# Nanobody mutants against YjbR

The target is the YjbR protein of Microbacterium azadirachtae: MATIEDVRDLGSSLERSYEVSVRGRRKFRVGQLVYVAFSPDALIMEFGFPKELRDGLVGGQPEKFQLPSPSDMRFHWVRADLAALDPGEAREFVVDAWRMVVPQKLSRAYDLAHPEGPA

The starting nanobody, numbered sequentially along its chain: QVQLQESGGGLVQAGGSLRLSCAASGRTSIIMFVGWFRQAPGKEREFVAAIAWYGDITYDADSVKGRFAISRDNAKNTVYLQMNSLKPEDTAVYYCAAVTASRIYSLIDGPQYWGQGTQVTVSS

The predicted pose of the binder on its target:
Amino acid sequence: MATIEDVRDLGSSLERSYEVSVRGRRKFRVGQLVYVAFSPDALIMEFGFPKELRDGLVGGQPEKFQLPSPSDMRFHWVRADLAALDPGEAREFVVDAWRMVVPQKLSRAYDLAHPEGPA
Amino acid sequence: QVQLQESGGGLVQAGGSLRLSCAASGRTSIIMFVGWFRQAPGKEREFVAAIAWYGDITYDADSVKGRFAISRDNAKNTVYLQMNSLKPEDTAVYYCAAVTASRIYSLIDGPQYWGQGTQVTVSS
Repeated sequence: MATIEDVRDLGSSLERSYEVSVRGRRKFRVGQLVYVAFSPDALIMEFGFPKELRDGLVGGQPEKFQLPSPSDMRFHWVRADLAALDPGEAREFVVDAWRMVVPQKLSRAYDLAHPEGPA
Repeated sequence: QVQLQESGGGLVQAGGSLRLSCAASGRTSIIMFVGWFRQAPGKEREFVAAIAWYGDITYDADSVKGRFAISRDNAKNTVYLQMNSLKPEDTAVYYCAAVTASRIYSLIDGPQYWGQGTQVTVSS
């Protein structure tokens, strides 16, 4: 079972990434781009995910993943219930969301340094 | 943290059929697509077919359309490539590959995870 603490170190350690709190919601950013956001109680993690694939993910694992709000459906977002994820799984989704907001060169450098994926 | 294992390659006569398997293990929840690529000697590696890990979306290369069919067995975490009406030009090493969400929009980077490859040889 994952919590925000299982991924929080990634928010500050991934290249160009930092954590902020905006109106009680913790977020991970690269520059001005938010790629992970948490609900105020930190039980739901919203993260960058291709909208073309999200129906498949949610339909295949509805105990873990949910569609975003109707207004966010046009954007590349999906929601996860953190308690339904294992910590390693949660970390892999966070790193993958980060890969989508950094230049490919940084993403490749990370992959070379972590051939087994995030711890 | 994803391992892919191909099987089912071999020697077959032109016009024949062959079924390749790709078994995925490890942290498979992060997989979004599994696909097949092939590389003949002296040629660039080329895309053959792909299937969504979740849902029923498939893609086929024009060179194999109508002859090859990709499918998935959810219970076995396995993707199959059914190859029919094989031709000598289908001779290649076939690789199974998997992509996560971040690689969906970047074909240049290619898949993150690869199998070791399986040889398919089509004799005339």

Every structure and binding effect here is computed rather than measured.

## Mutant 1

Assume the starting nanobody, our first reference, receives T to Y at position 100 and I to Y at position 108. T100 hydrogen-bonds to target D96, and I108 grazes target R108. Is binding predicted to drop?

Prediction: Yes. No reliable pose emerges. Two added rings may crowd the interface.

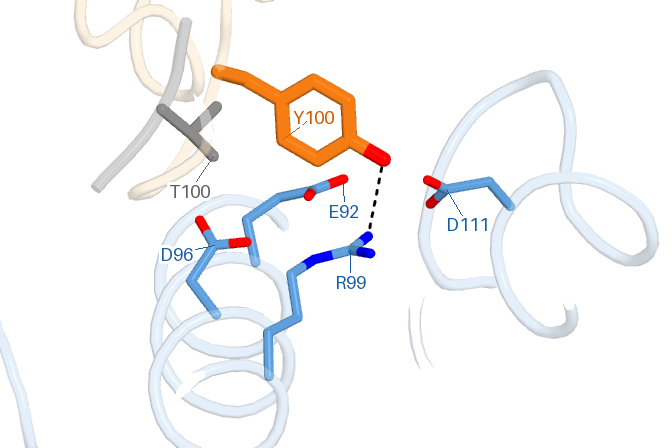
T to Y at position 100 near target D96 and R99, with the old side chain gray, the new orange and target residues blue. Dashes in these pictures mark polar contacts in a single prediction; the description keeps to bonds found in a majority of the models.

## Mutant 2

Nanobody I104 rests on target L53, while Y105 contacts target P50 and hydrogen-bonds to E52. Are I to V at position 104 and Y to R at position 105 harmful or helpful?

Prediction: Harmful, apparently. The pose is uncertain, so weaker nonpolar packing is only a possible cause.

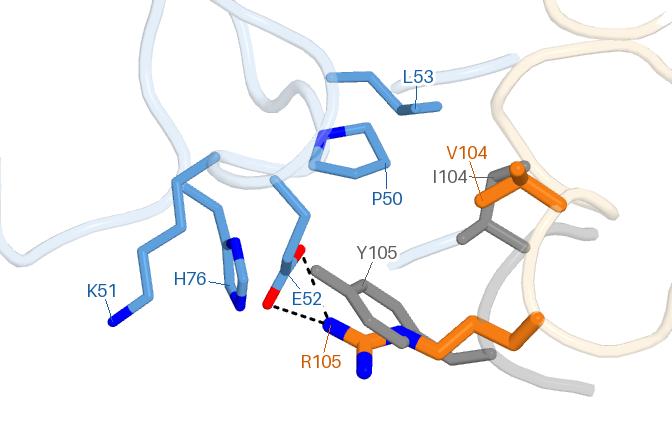
I to V at position 104 and Y to R at position 105, near target P50, E52 and L53.

## Mutant 3

Take A to Y at position 101 and S to N at position 102. Both original residues hydrogen-bond to target D96, A101 through its backbone, and A101 also touches target F49 and P50. Is this mutant a weaker or stronger partner?

Prediction: Weaker, it appears, with no dependable pose. Larger side chains may obstruct the approach to D96.

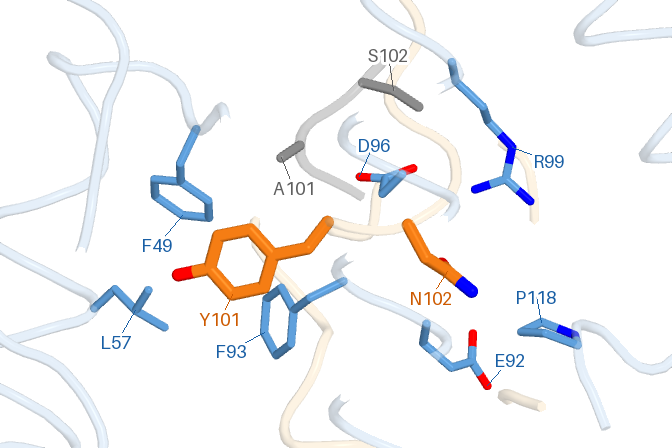
A to Y at position 101 and S to N at position 102, overlaid on the reference pose near target F49 and D96.

## Mutant 4

Nanobody M32 lies against target F49 and L53, and A101 against F49, P50 and D96. What is the net effect of M to L at position 32 and A to T at position 101?

Prediction: Essentially none, so the reference stays. In a different pose, L32 meets target P50, D96, R99 and M100, and T101 hydrogen-bonds to target Q104. The new contacts perhaps offset those lost.

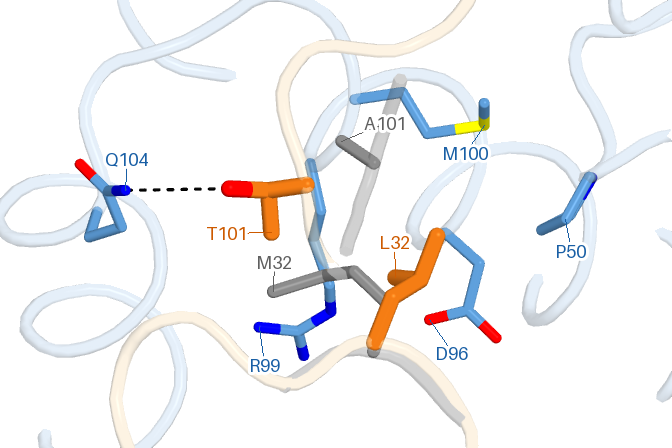
M to L at position 32 and A to T at position 101 near target P50, D96 and Q104, with the old binder overlaid on the new pose.

## Mutant 5

Nanobody Y105 engages target P50 and E52, and S106 hydrogen-bonds to target Q104. True or false: Y to D at position 105 with S to T at position 106 loosens binding.

Prediction: False; modelled binding is far tighter, and this becomes the reference. The pose shifts, leaving D105 just brushing target Q104 and T106 brushing target D111. In CDR1, I30 trades target F93 for E89, and M32 trades L53 for F93. The replacements' own faint contacts do not explain the gain, which may come from the repositioning.

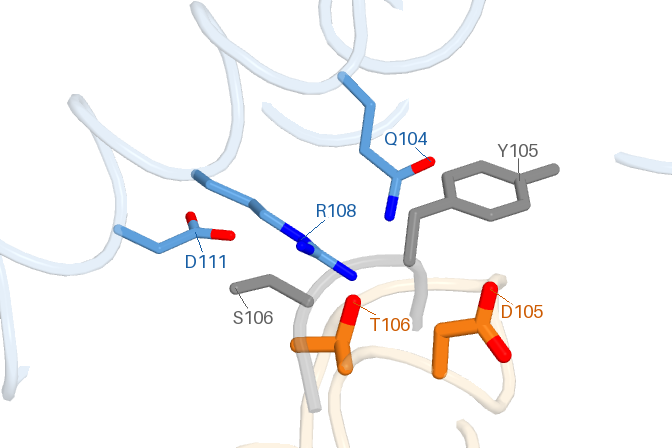
Y to D at position 105 and S to T at position 106 near target Q104 and D111, with the old binder overlaid on the new pose.

## Mutant 6

Assume F to Y at position 33 and D to N at position 109 are introduced. F33 now lacks a stable target contact, and D109 skims target R108. Is binding predicted to drop?

Prediction: No, it is predicted to rise, making this the reference. Neither position gains contacts, so any benefit seems indirect. Nanobody M32 moves from target F93 to P50, Y54 reaches target L53, and the T100 backbone hydrogen-bonds to target R99.

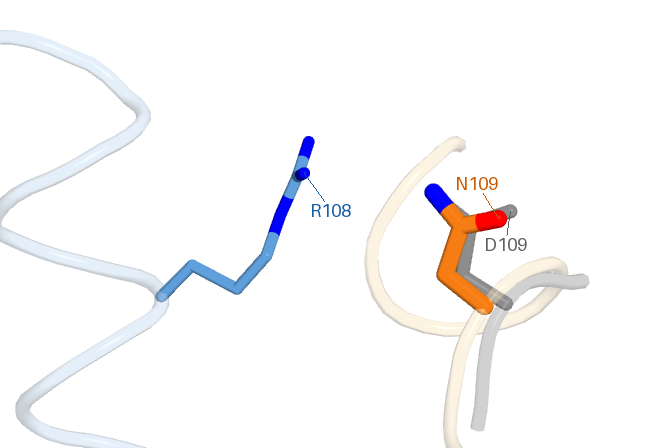
D to N at position 109 beside target R108.

## Mutant 7

Nanobody R27 forms a salt bridge with target D86, and S102 hydrogen-bonds to target D96 through side chain and backbone. Are R to Y at position 27 and S to A at position 102 harmful or helpful?

Prediction: Very harmful, apparently. Y27 hydrogen-bonds to D86 but lacks a charge, while A102 touches target P50 and M100 and loses both bonds to D96. Weakening two anchors on acidic residues probably explains the fall.

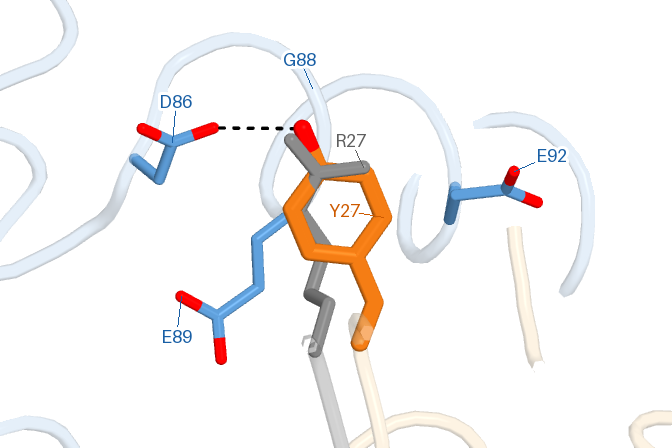
R to Y at position 27 near target D86, G88 and E89.

## Mutant 8

Take A to L at position 101 and Q to R at position 112. A101 sits against target R99, and Q112 grazes target R99, H114 and P115. Is this mutant a weaker or stronger partner?

Prediction: Much weaker, it appears. L101 still touches R99. R112 forms salt bridges with target E92 and D111 but brings positive charge near R99, and nanobody T100 loses its hydrogen bonds to E92 and R99. These costs seem to outweigh the bridges.

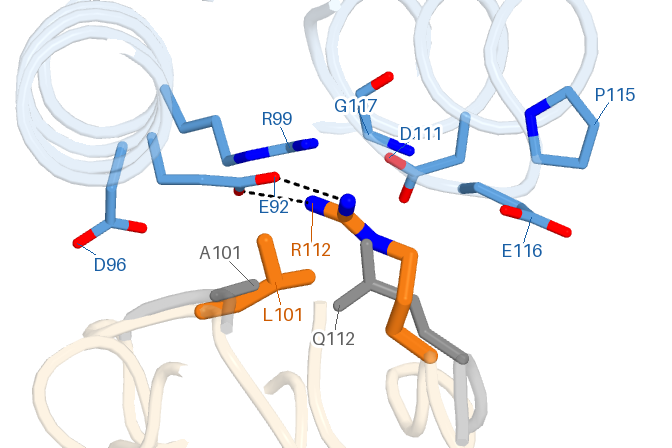
A to L at position 101 and Q to R at position 112, near target E92, R99 and D111.

## Mutant 9

Nanobody Y54 covers target L53, G56 and L57 and hydrogen-bonds to Q61, while R103 leans on target Q104. What is the net effect of Y to Q at position 54 and R to N at position 103?

Prediction: A net loss in binding. Q54 keeps only G56 and L57, and N103 scarcely reaches Q104. Glutamine likely suits this leucine patch less well than a hydroxyl-tipped ring.

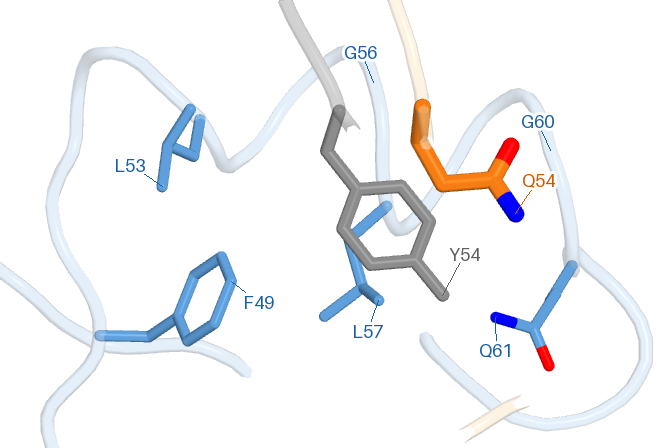
Y to Q at position 54 near target L53, G56, L57 and Q61.

## Mutant 10

Nanobody R103 contacts target Q104, and T106 brushes target D111. True or false: R to K at position 103 with T to I at position 106 loosens binding.

Prediction: True, and sharply. No trustworthy pose remains to show why. Lysine preserves the charge, which casts some suspicion on losing the threonine.

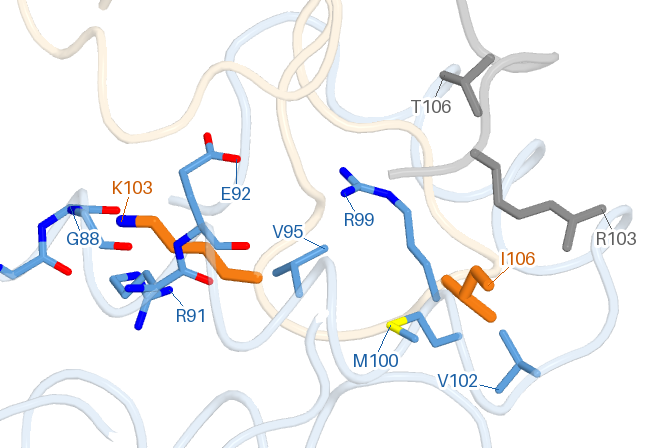
R to K at position 103 and T to I at position 106, overlaid on the reference pose near target E92, R99 and M100.

## Mutant 11

Assume R to Q at position 27 and A to P at position 52 are introduced. R27 pairs with target D86, and A52 grazes target L53. Is binding predicted to drop?

Prediction: Yes, steeply, and the pose is unresolved. Glutamine cannot form the salt bridge, and proline may distort CDR2.

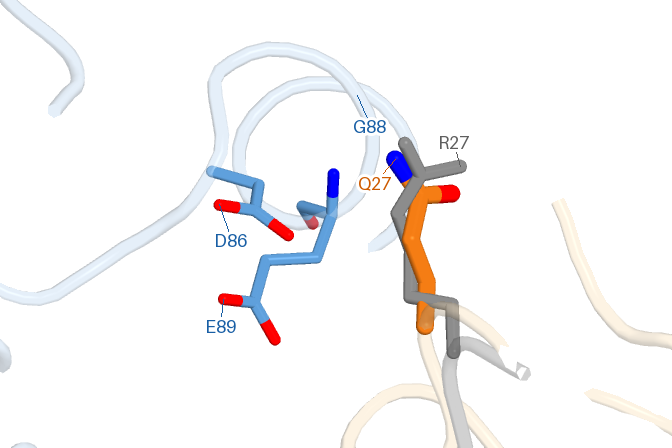
R to Q at position 27 near target D86, G88 and E89.

## Mutant 12

Nanobody T100 hydrogen-bonds to target E92 and, through its backbone, to R99. Y113 skims target E92 and E116. Are T to W at position 100 and Y to A at position 113 harmful or helpful?

Prediction: Harmful, apparently. W100 keeps the backbone bond and rests on E92 without hydrogen-bonding to it, while A113 has no lasting contact. A small hydroxyl probably serves that carboxylate better than a large ring.

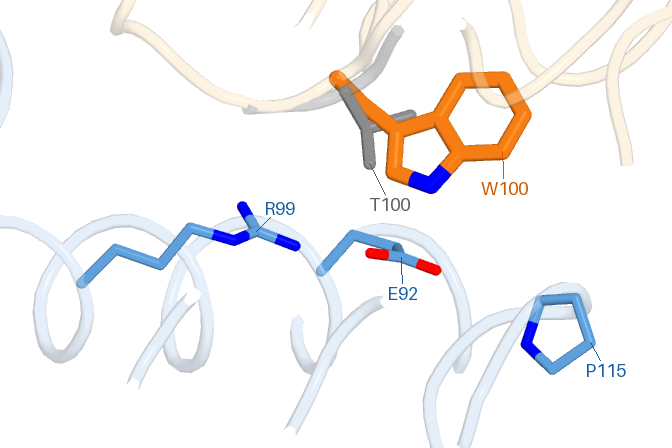
T to W at position 100 near target E92 and R99.

## Mutant 13

Take R to A at position 103 and N to Y at position 109. R103 rests on target Q104, and N109 brushes target R108. Is this mutant a weaker or stronger partner?

Prediction: Apparently neither, so the reference stays. A103 loses its contact, while Y109 settles against R108. Either R103 contributes little or the tyrosine compensates.

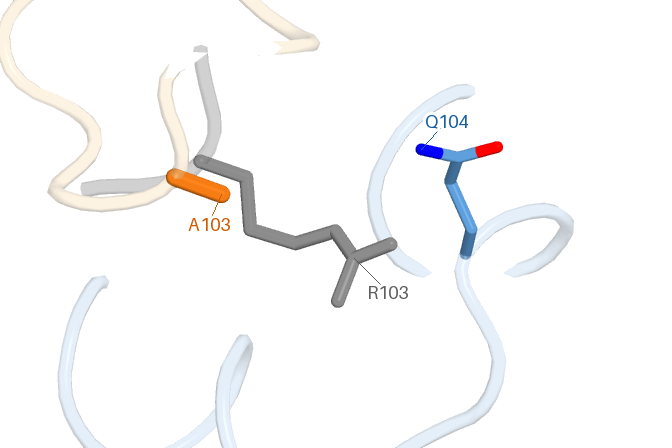
R to A at position 103 beside target Q104.

## Mutant 14

Nanobody A52 and T106 lightly touch target L53 and D111, respectively. What is the net effect of A to I at position 52 and T to N at position 106?

Prediction: A large loss in binding, with no credible pose. Such light contacts cannot explain it, though both positions might help shape their loops.

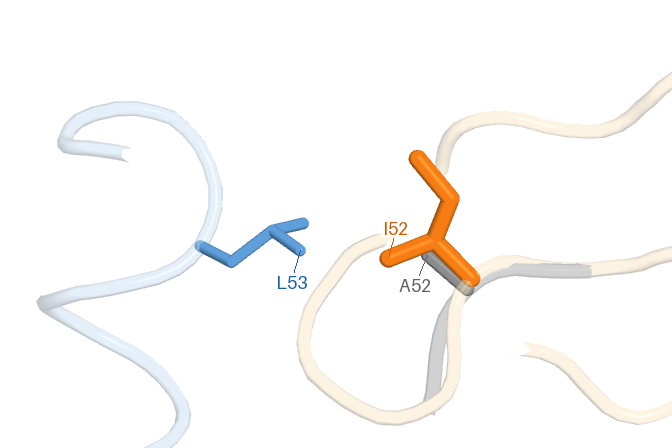
A to I at position 52, overlaid on the reference pose beside target L53.

## Mutant 15

Nanobody Y54 covers the target's leucine patch and hydrogen-bonds to Q61, while Q112 grazes target R99, H114 and P115. True or false: Y to F at position 54 with Q to Y at position 112 loosens binding.

Prediction: True. The pose changes, putting F54 on target R99 and D111, and Y112 faintly against target E52. The missing hydroxyl may have helped hold the original orientation.

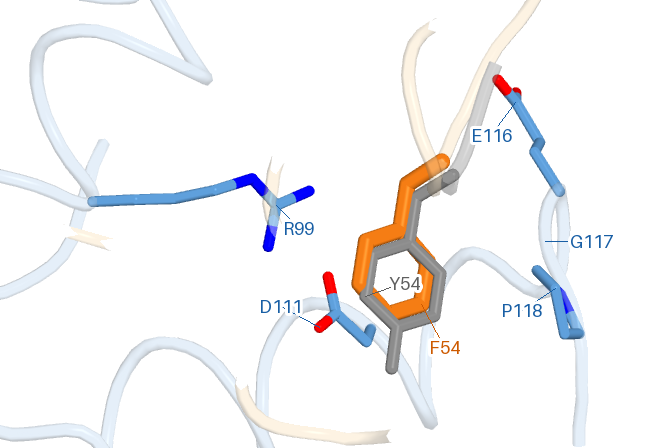
Y to F at position 54 near target R99 and D111, with the old binder overlaid on the new pose.

## Mutant 16

Assume S to Y at position 102 and R to H at position 103 are introduced. S102 touches target P50 and hydrogen-bonds to D96, and R103 contacts target Q104. Is binding predicted to drop?

Prediction: Yes. Y102 hydrogen-bonds to the target G48 backbone and lies against F49, P50, D96 and M100, while H103 holds no stable contact. The extra packing seemingly cannot replace the lost hydrogen bonds to D96.

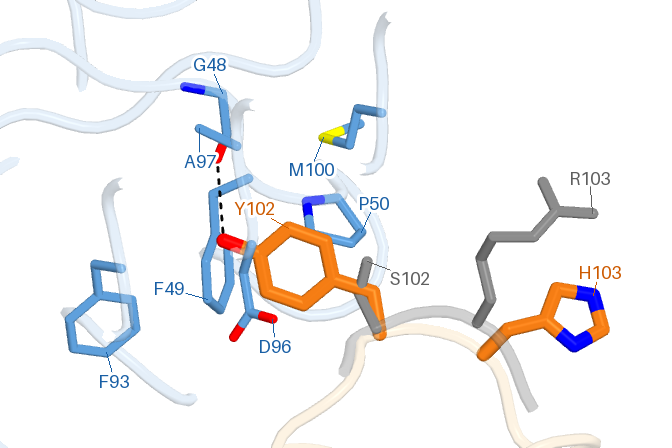
S to Y at position 102 and R to H at position 103, near target G48, F49, D96 and M100.

## What the target wants

The best design is mutant 6, with a confidently modelled interface and far stronger predicted binding than the start. It carries F to Y at position 33, Y to D at position 105, S to T at position 106 and D to N at position 109.

Its sequence: QVQLQESGGGLVQAGGSLRLSCAASGRTSIIMYVGWFRQAPGKEREFVAAIAWYGDITYDADSVKGRFAISRDNAKNTVYLQMNSLKPEDTAVYYCAAVTASRIDTLINGPQYWGQGTQVTVSS

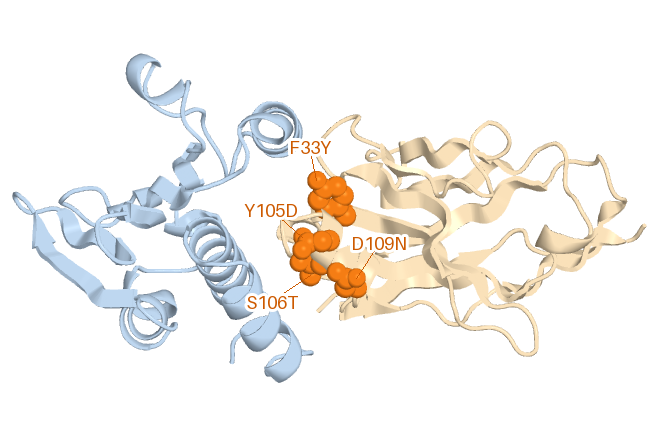
The final complex, with the target pale blue, the nanobody pale orange and changed side chains as orange spheres.

Because replacements come in pairs, each position's role is an inference. In CDR1, the predictions favor a positive R27 against target D86, a hydrogen-bonding S29 at target E89, and nonpolar I30 and M32 against target E89 and E92, and F49 and P50, respectively. In CDR2, they favor Y54, with its ring on target L53 and L57 and its hydroxyl at Q61.

In CDR3, they favor small side chains: hydroxyls at positions 100 and 102 for target E92 and D96, with A101 against target R99. Nanobody D105 hydrogen-bonds to target Q104, while position 103 looks more negotiable.

The predictions argue against bulky residues at nanobody positions 100 to 102, removing the charge at position 27, and adding positive charge beside target R99. They also favor keeping nanobody A52 and T106, despite their slight contacts.